The target was a SnoaL-like domain-containing protein, or possibly one domain of it, and the binder was a 65-residue minibinder.

Target sequence: MEVLDTYFRRYDEAGKGKEQLDELLALFSDDVMIVLNGAQKPGIQAFTQFLNTFFHVHEDIKHMWDGWMKREDGKYETNWAVCGKLSDGRVYTAEGIDIAELDDQGKIVYLENVPKNPELFQRY

Starting binder: SVDINRIAPEDLDVLRRYARRLTPAQVIRFFEELIEKLGVAPEAEAQLRAVMAEVVEEVRRAARQ

The site lay mostly on the target's strands, where Met64, Trp80, Ala81, Cys83 and Val91 offered nonpolar surface among charged residues such as Asp60, Lys62, Lys85 and Glu95. The binder's first helix met target Thr93, Glu95, Met64 and the loop residue Asp66. Its second helix covered target Asp60 to Lys62 and reached Asp12 and Glu13 on a target helix.

Structures and outcomes alike came from computation; nothing was measured in an assay. Each variant was built on and compared with the best design so far, called the template.

Val14Asn + Arg21Lys, both in the first helix, lowered predicted affinity. Binder Val14 had rested against target Thr93 and Glu95, whereas asparagine made only a hydrogen bond to Thr93. Binder Arg21 had formed a salt bridge with target Asp66, and lysine found no lasting partner. Binder Tyr18 also lost its contact with target Trp80. Either mutation could have been responsible, and the starting design remained the template.

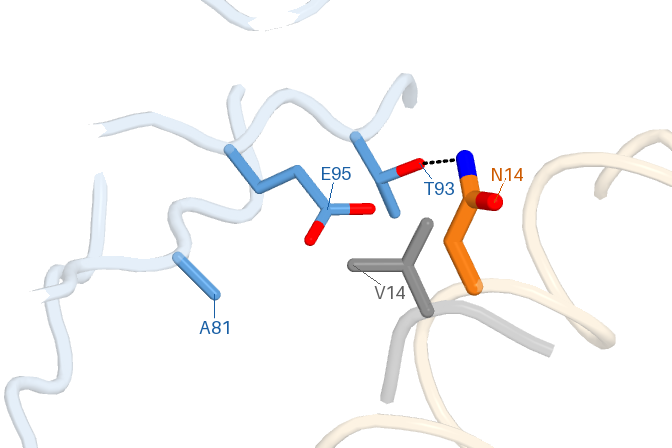
Val14Asn beside target Ala81, Thr93 and Glu95, with the old side chain gray, the new one orange and target residues blue. Here and below, any dashes link polar atoms that lie close in one sampled model; the text goes by what most predictions agree on, which may be fewer bonds.

With Arg21His, predicted affinity stayed about level. Histidine, shorter and mostly uncharged, gave up both the packing and the salt bridge with target Asp66. That bridge therefore seemed to contribute little, which pointed to Val14Asn as the likelier cause of the previous fall, although histidine and lysine need not behave alike. The mutation was not kept.

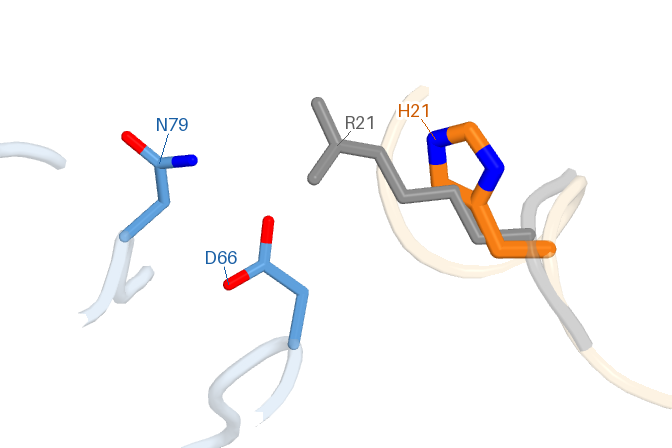
Arg21His with target Asp66 and Asn79.

Phe30Asn, in the second helix, raised predicted affinity. The phenylalanine ring had lain against target Lys62 and Met64, and the smaller, polar asparagine touched only Met64. Elsewhere, binder Asp11 gained a backbone hydrogen bond to target Thr93, while binder Glu33 lost its salt bridge to target Lys62. Removing a bulky ring may have let the helices settle more comfortably, though the contacts did not establish this. The variant became the template.

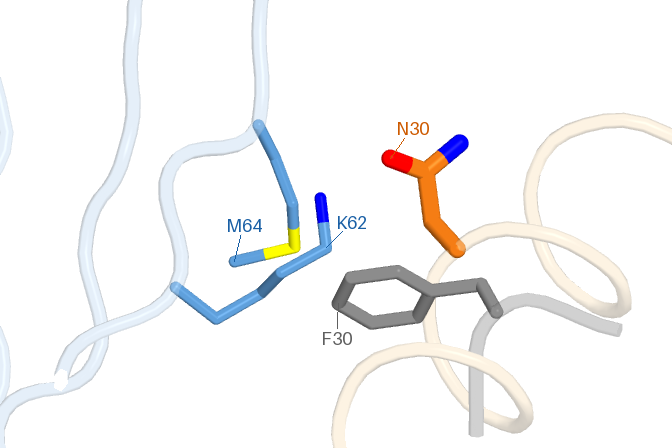
Phe30Asn next to target Lys62 and Met64.

Asp11Trp made predicted affinity fall sharply. In the first helix, binder Asp11 had hydrogen-bonded to both the side chain and the backbone of target Thr93. Tryptophan retained only the bond made by its own backbone, while extending the packing from target Tyr92 and Thr93 to Val91. Binder Ile4 also came away from target Arg90. The added surface was apparently a poor trade for a small carboxylate able to accept well-placed hydrogen bonds from a strand.

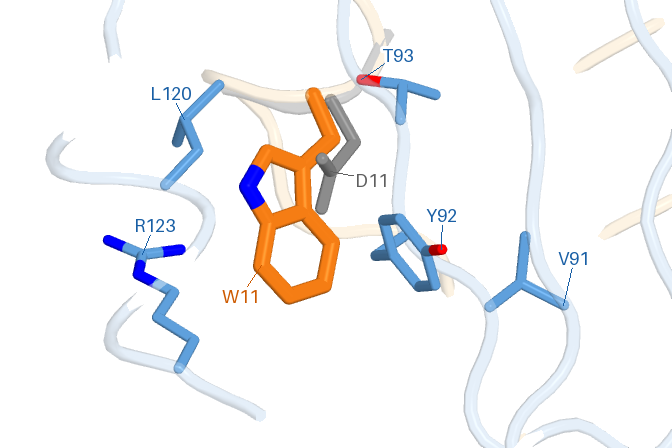
Asp11Trp among target Val91, Tyr92, Thr93, Leu120 and Arg123.

Leu38Arg brought a large fall in predicted affinity. At the end of the second helix, binder Leu38 had nestled against target Asp60, Ile61 and Cys83, with its backbone bonded to target Lys85. Arginine only grazed target Glu59 and Lys85, and the binder shifted on the site, changing contacts as far away as the first helix. A long, charged side chain probably could not occupy the leucine's largely nonpolar seat.

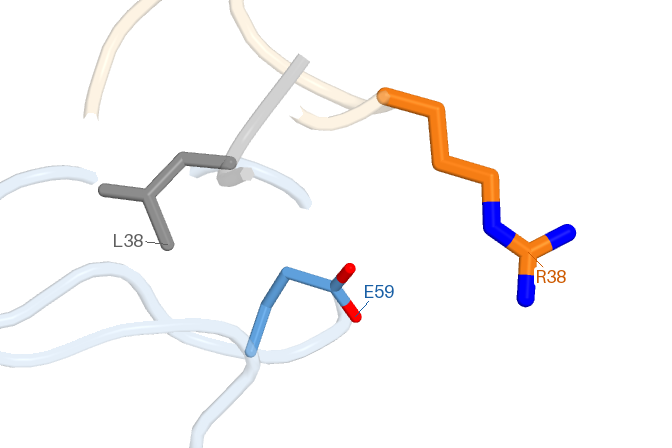
Leu38Arg near target Glu59, with the old binder laid onto the new pose.

After Val14Ser, predicted affinity fell. Serine touched target Glu95 and hydrogen-bonded to it, but valine's packing against target Thr93 was gone, as was a hydrogen bond from binder Asp11 to that threonine. Both polar replacements at position 14 had thus exchanged packing on Thr93 for a hydrogen bond. Here the mutation stood alone, suggesting that valine's branched, nonpolar surface was worth more than the new bond.

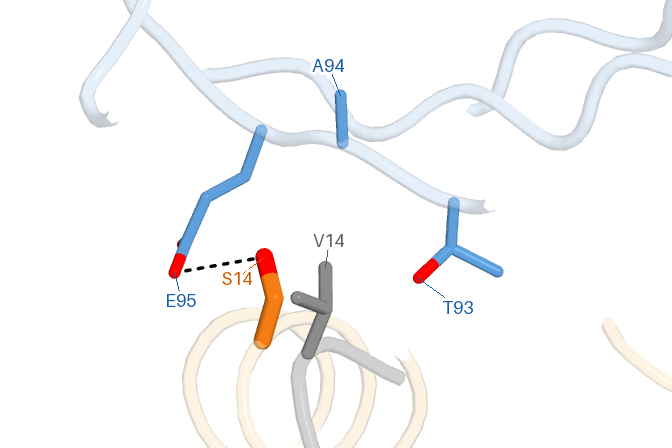
Val14Ser alongside target Thr93, Ala94 and Glu95.

Lys37Glu, a charge reversal in the second helix, reduced predicted affinity. Binder Lys37 had formed salt bridges with target Glu13 and Asp60 and hydrogen bonds to the backbones of target Asp12 and Ile61. Glutamate lost all of these and paired with target Lys62 instead. Acidic side chains and backbone carbonyls are natural partners for an ammonium group, and the new bridge presumably did not make up for leaving them.

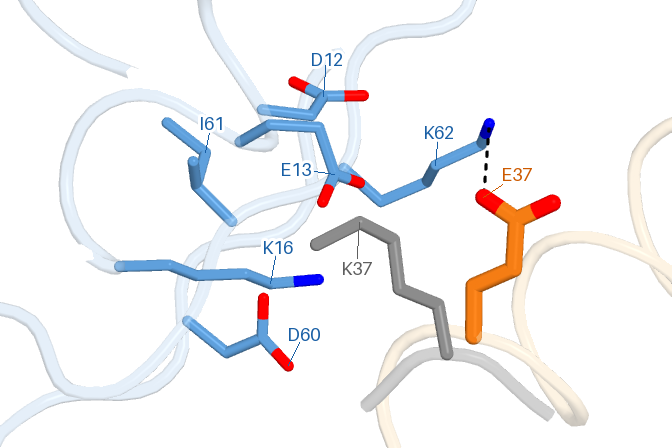
Lys37Glu with target Asp12, Glu13, Lys16, Asp60, Ile61 and Lys62.

Leu38Gln sent predicted affinity steeply down. Glutamine kept the backbone bond to target Lys85 and added a hydrogen bond to the backbone of target Cys83, but it lost leucine's packing. Binder Ile4 and Ile7 also parted from target Arg90 and Val91. Since glutamine is neutral, charge alone could not account for the poor results at position 38; lost nonpolar contact was a plausible common cause.

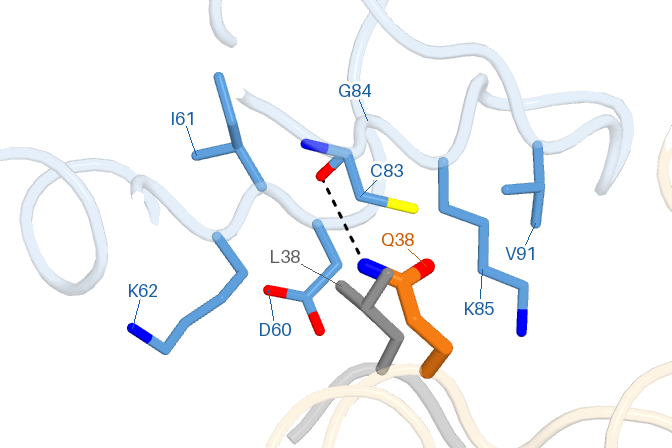
Leu38Gln amid target Asp60 to Lys62, Cys83 to Lys85, and Val91.

With Lys37Arg, predicted affinity fell a long way. Arginine preserved the positive charge, the salt bridges to target Glu13 and Asp60, and the hydrogen bonds to the target backbone, and it even added packing against Asp60. The contacts did not explain the loss. A substitution that looked conservative had fared worse than reversing the charge.

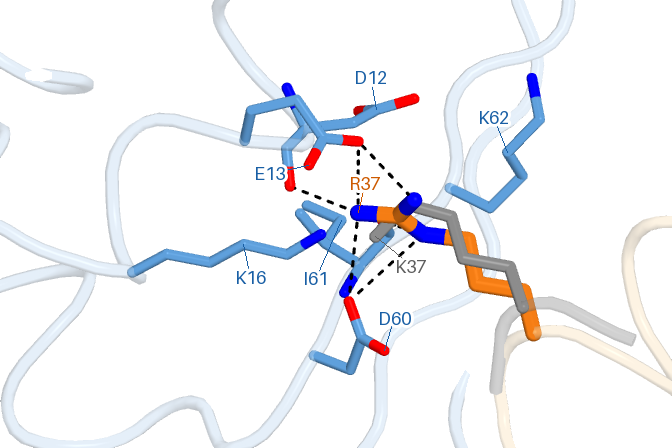
Lys37Arg beside target Asp12, Glu13, Lys16 and Asp60 to Lys62.

Leu15His + Glu33Gln greatly lowered predicted affinity. In the first helix, histidine lay against target Thr93 as leucine had, and in the second, glutamine merely brushed target Lys62, as glutamate had in the template. The only contact lost was between binder Ile7 and target Val91, which hardly accounted for so large a change. A polar ring may have suited position 15 poorly, but the pair did not separate the two mutations.

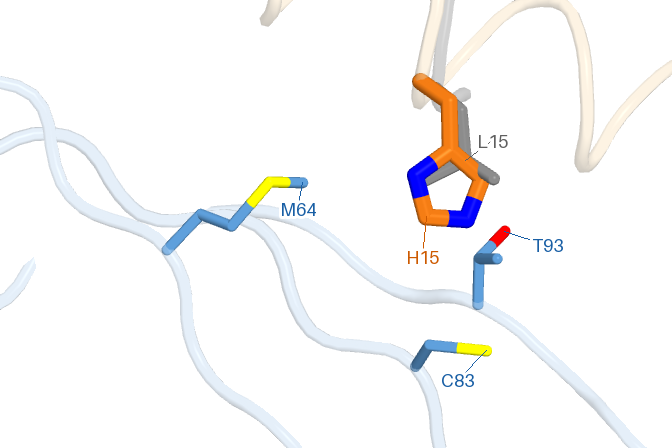
Leu15His with target Met64, Cys83 and Thr93.

Arg17Lys, in the first helix, led to a fall in predicted affinity. Lysine maintained the salt bridge to target Glu95, added packing against it and, like arginine, sat near the positive charge of target Lys116. Binder Glu33 also regained its bridge to target Lys62. Nothing in these contacts gave a clear reason for the fall, although arginine's broad guanidinium group may have engaged the carboxylate better.

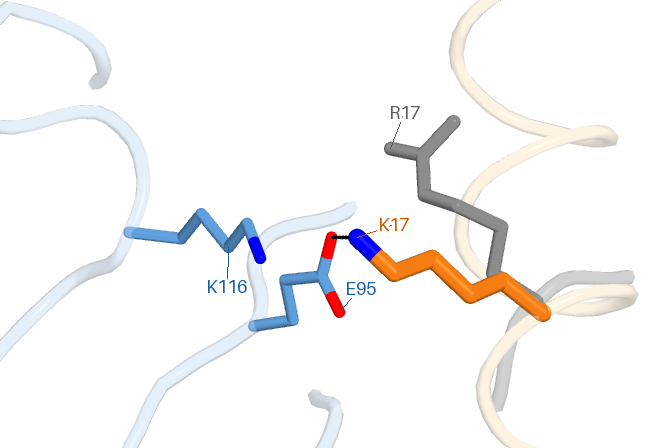
Arg17Lys near target Glu95 and Lys116.

Gly39Asn + Val40Ser left predicted affinity essentially unchanged. Both sat in the loop after the second helix. Position 39 bonded to target Lys85 through its backbone, which asparagine could do as well as glycine, and position 40 only skimmed the target with either side chain. Binder Leu15 picked up a contact with target Cys83 without evident benefit. The loop seemed tolerant of these polar residues, but they were not carried forward.

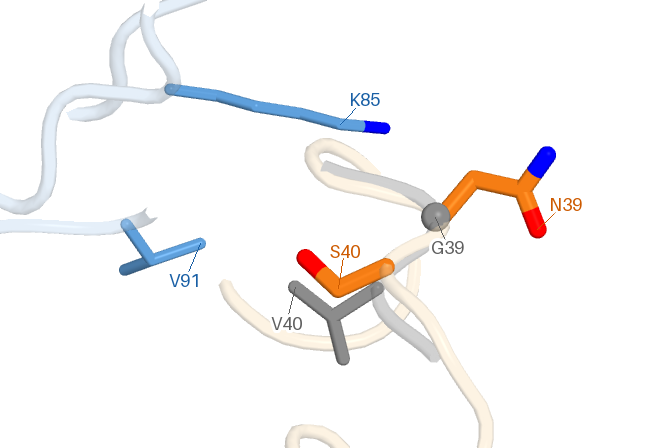
Gly39Asn + Val40Ser by target Lys85 and Val91.

Glu33Asp made no appreciable difference to predicted affinity. The shorter acid, like the longer one, had only a glancing contact with target Lys62, so there was probably little to lose. Binder Val14 gained a contact with target Ala94. The template still differed from the start by Phe30Asn alone.

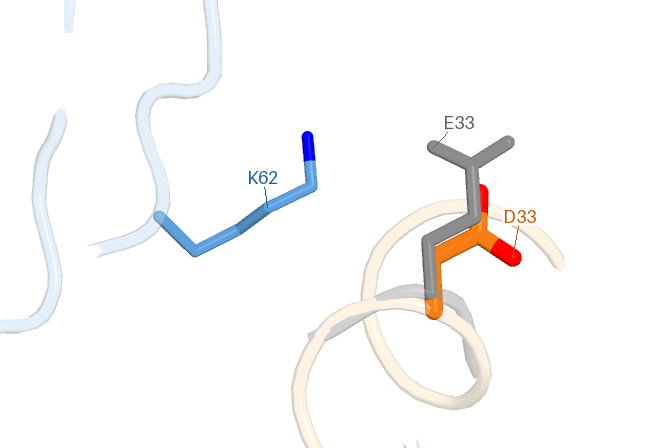
Glu33Asp and target Lys62.

Asn30Met + Leu38Phe caused predicted affinity to fall heavily. Methionine touched target Met64 just as asparagine had. Phenylalanine kept leucine's partners and spread onto target Lys62, Gly84, Lys85 and Val91, while binder Asp11 lost its backbone bond to target Thr93. More contact had not meant a better design. The ring may have been too bulky for its seat, or methionine may have undone the benefit of a small residue at position 30.

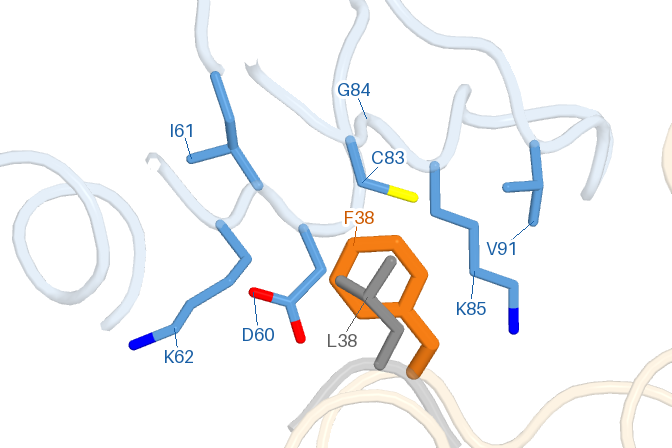
Leu38Phe among target Asp60 to Lys62, Cys83 to Lys85, and Val91.

With Leu38Ile + Val40Met, predicted affinity rose. Isoleucine stayed against target Asp60 and Ile61 and added packing on Lys62 and Lys85, giving up the contact with Cys83 and the backbone bond to Lys85. Methionine made only faint contact with target Lys85, and binder Lys37 no longer lay close to the like charge of target Lys16. The result fitted a preference for a medium-sized aliphatic residue at position 38, although neither mutation could be credited alone. Both joined Phe30Asn in the template.

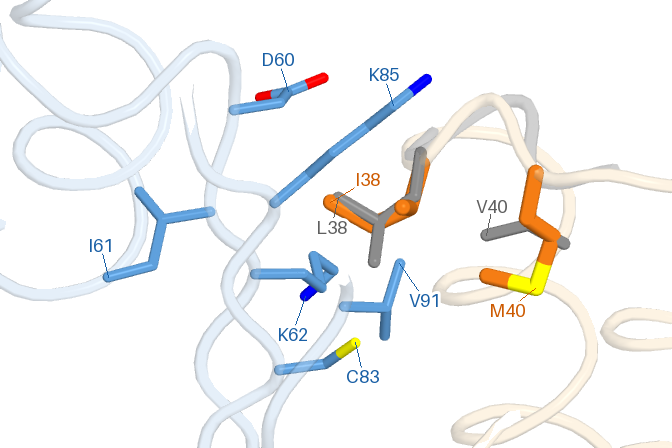
Leu38Ile + Val40Met with target Asp60 to Lys62, Cys83, Lys85 and Val91.

Leu15Lys produced a steep fall in predicted affinity. Lysine still lay against target Thr93 and also reached target Met64, so lost contact was not the explanation. More likely, a charge was costly in a sheltered spot beside methionine, with no acidic partner to offset it. This agreed with the earlier histidine variant in suggesting that position 15 needed a nonpolar side chain.

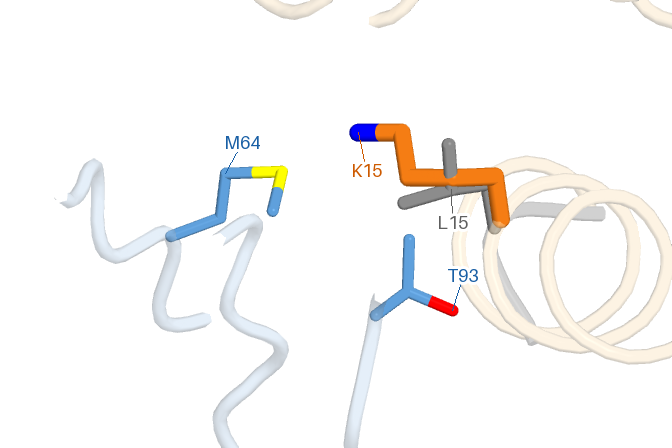
Leu15Lys next to target Met64 and Thr93.

Tyr18Leu, in the first helix, gave a rise in predicted affinity. Tyrosine had covered target Met64, Trp65, Asp66, Trp80 and Ala81, hydrogen-bonding to the backbones of Trp65 and Asp66. Leucine gave up those bonds and the Asp66 contact, kept the other packing and added target Asn79. Around it, binder Arg21 settled against target Asp66, binder Phe31 reached target Met64, and binder Glu33 bridged to target Lys62, although binder Asp11 lost its backbone bond to target Thr93. A compact hydrophobic residue may have allowed a closer fit over this patch. The mutation was added to the template.

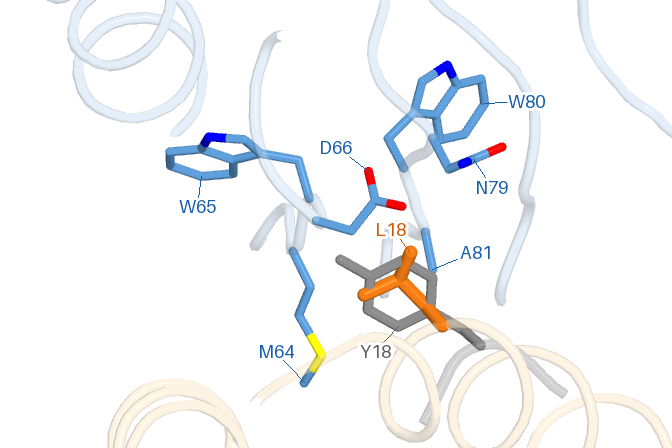
Tyr18Leu beside target Met64 to Asp66 and Asn79 to Ala81.

Leu22Phe + Lys37Ser held predicted affinity about steady. In the loop between the helices, phenylalanine extended leucine's contact with target Asp66 to Met64 and Trp65. Serine lost lysine's salt bridges and hydrogen bonds and touched only target Lys62, while new backbone bonds joined binder Asp11 to target Thr93 and binder Gly39 to target Asp60. Gains may have balanced losses, or the lysine's network may have mattered less than it appeared to. The pair was not adopted.

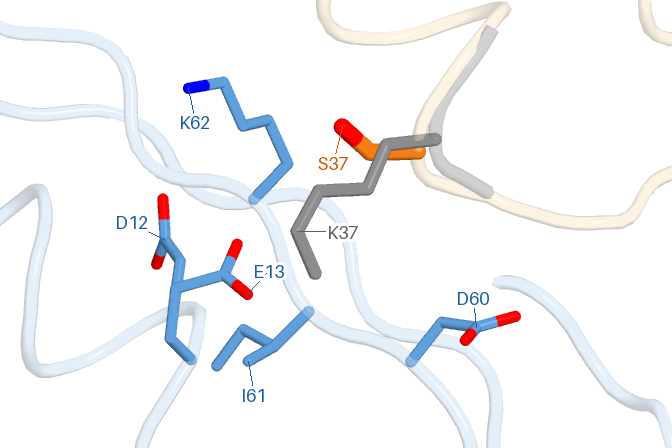
Lys37Ser with target Asp12, Glu13 and Asp60 to Lys62.

The best design overall carried Tyr18Leu + Phe30Asn + Leu38Ile + Val40Met. Its predicted affinity was far above that of the start, and its interface was modelled with confidence.

Final binder: SVDINRIAPEDLDVLRRLARRLTPAQVIRNFEELIEKIGMAPEAEAQLRAVMAEVVEEVRRAARQ

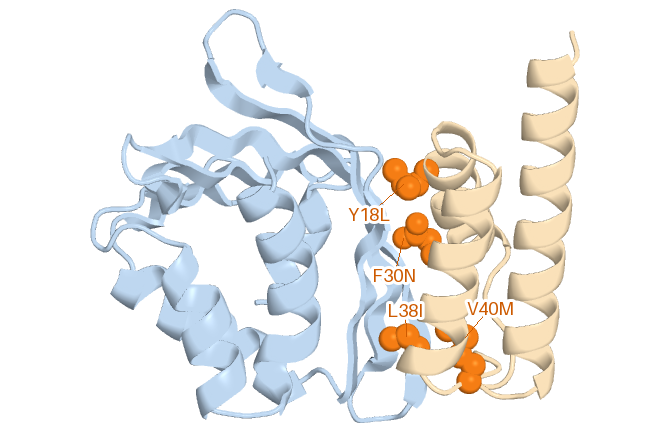
The whole final complex, with the target pale blue, the binder pale orange and the side chains that differ from the start as orange spheres.

Along the binder's first helix, the predictions favored aliphatic residues flanked by specific polar contacts. Binder Asp11 supplied hydrogen bonds to target Thr93, and binder Arg17 was preferred to lysine opposite target Glu95. Binder Val14 and Leu15 provided nonpolar cover for Thr93, and leucine at position 18 suited the patch around target Met64, Trp80 and Ala81 better than tyrosine.

Along the second helix, they favored the small asparagine over phenylalanine at position 30, and isoleucine or leucine at position 38 against target Asp60 and Ile61. At position 37, facing target Glu13 and Asp60, lysine did better than glutamate or arginine, though serine was tolerated together with Leu22Phe. Binder positions 21, 33, 39 and 40 appeared more permissive. The changes to avoid, on these predictions, were tryptophan at 11, polar or charged side chains at 14, 15 and 38, and possibly an aromatic ring at 38, even when they offered an extra hydrogen bond or a wider contact.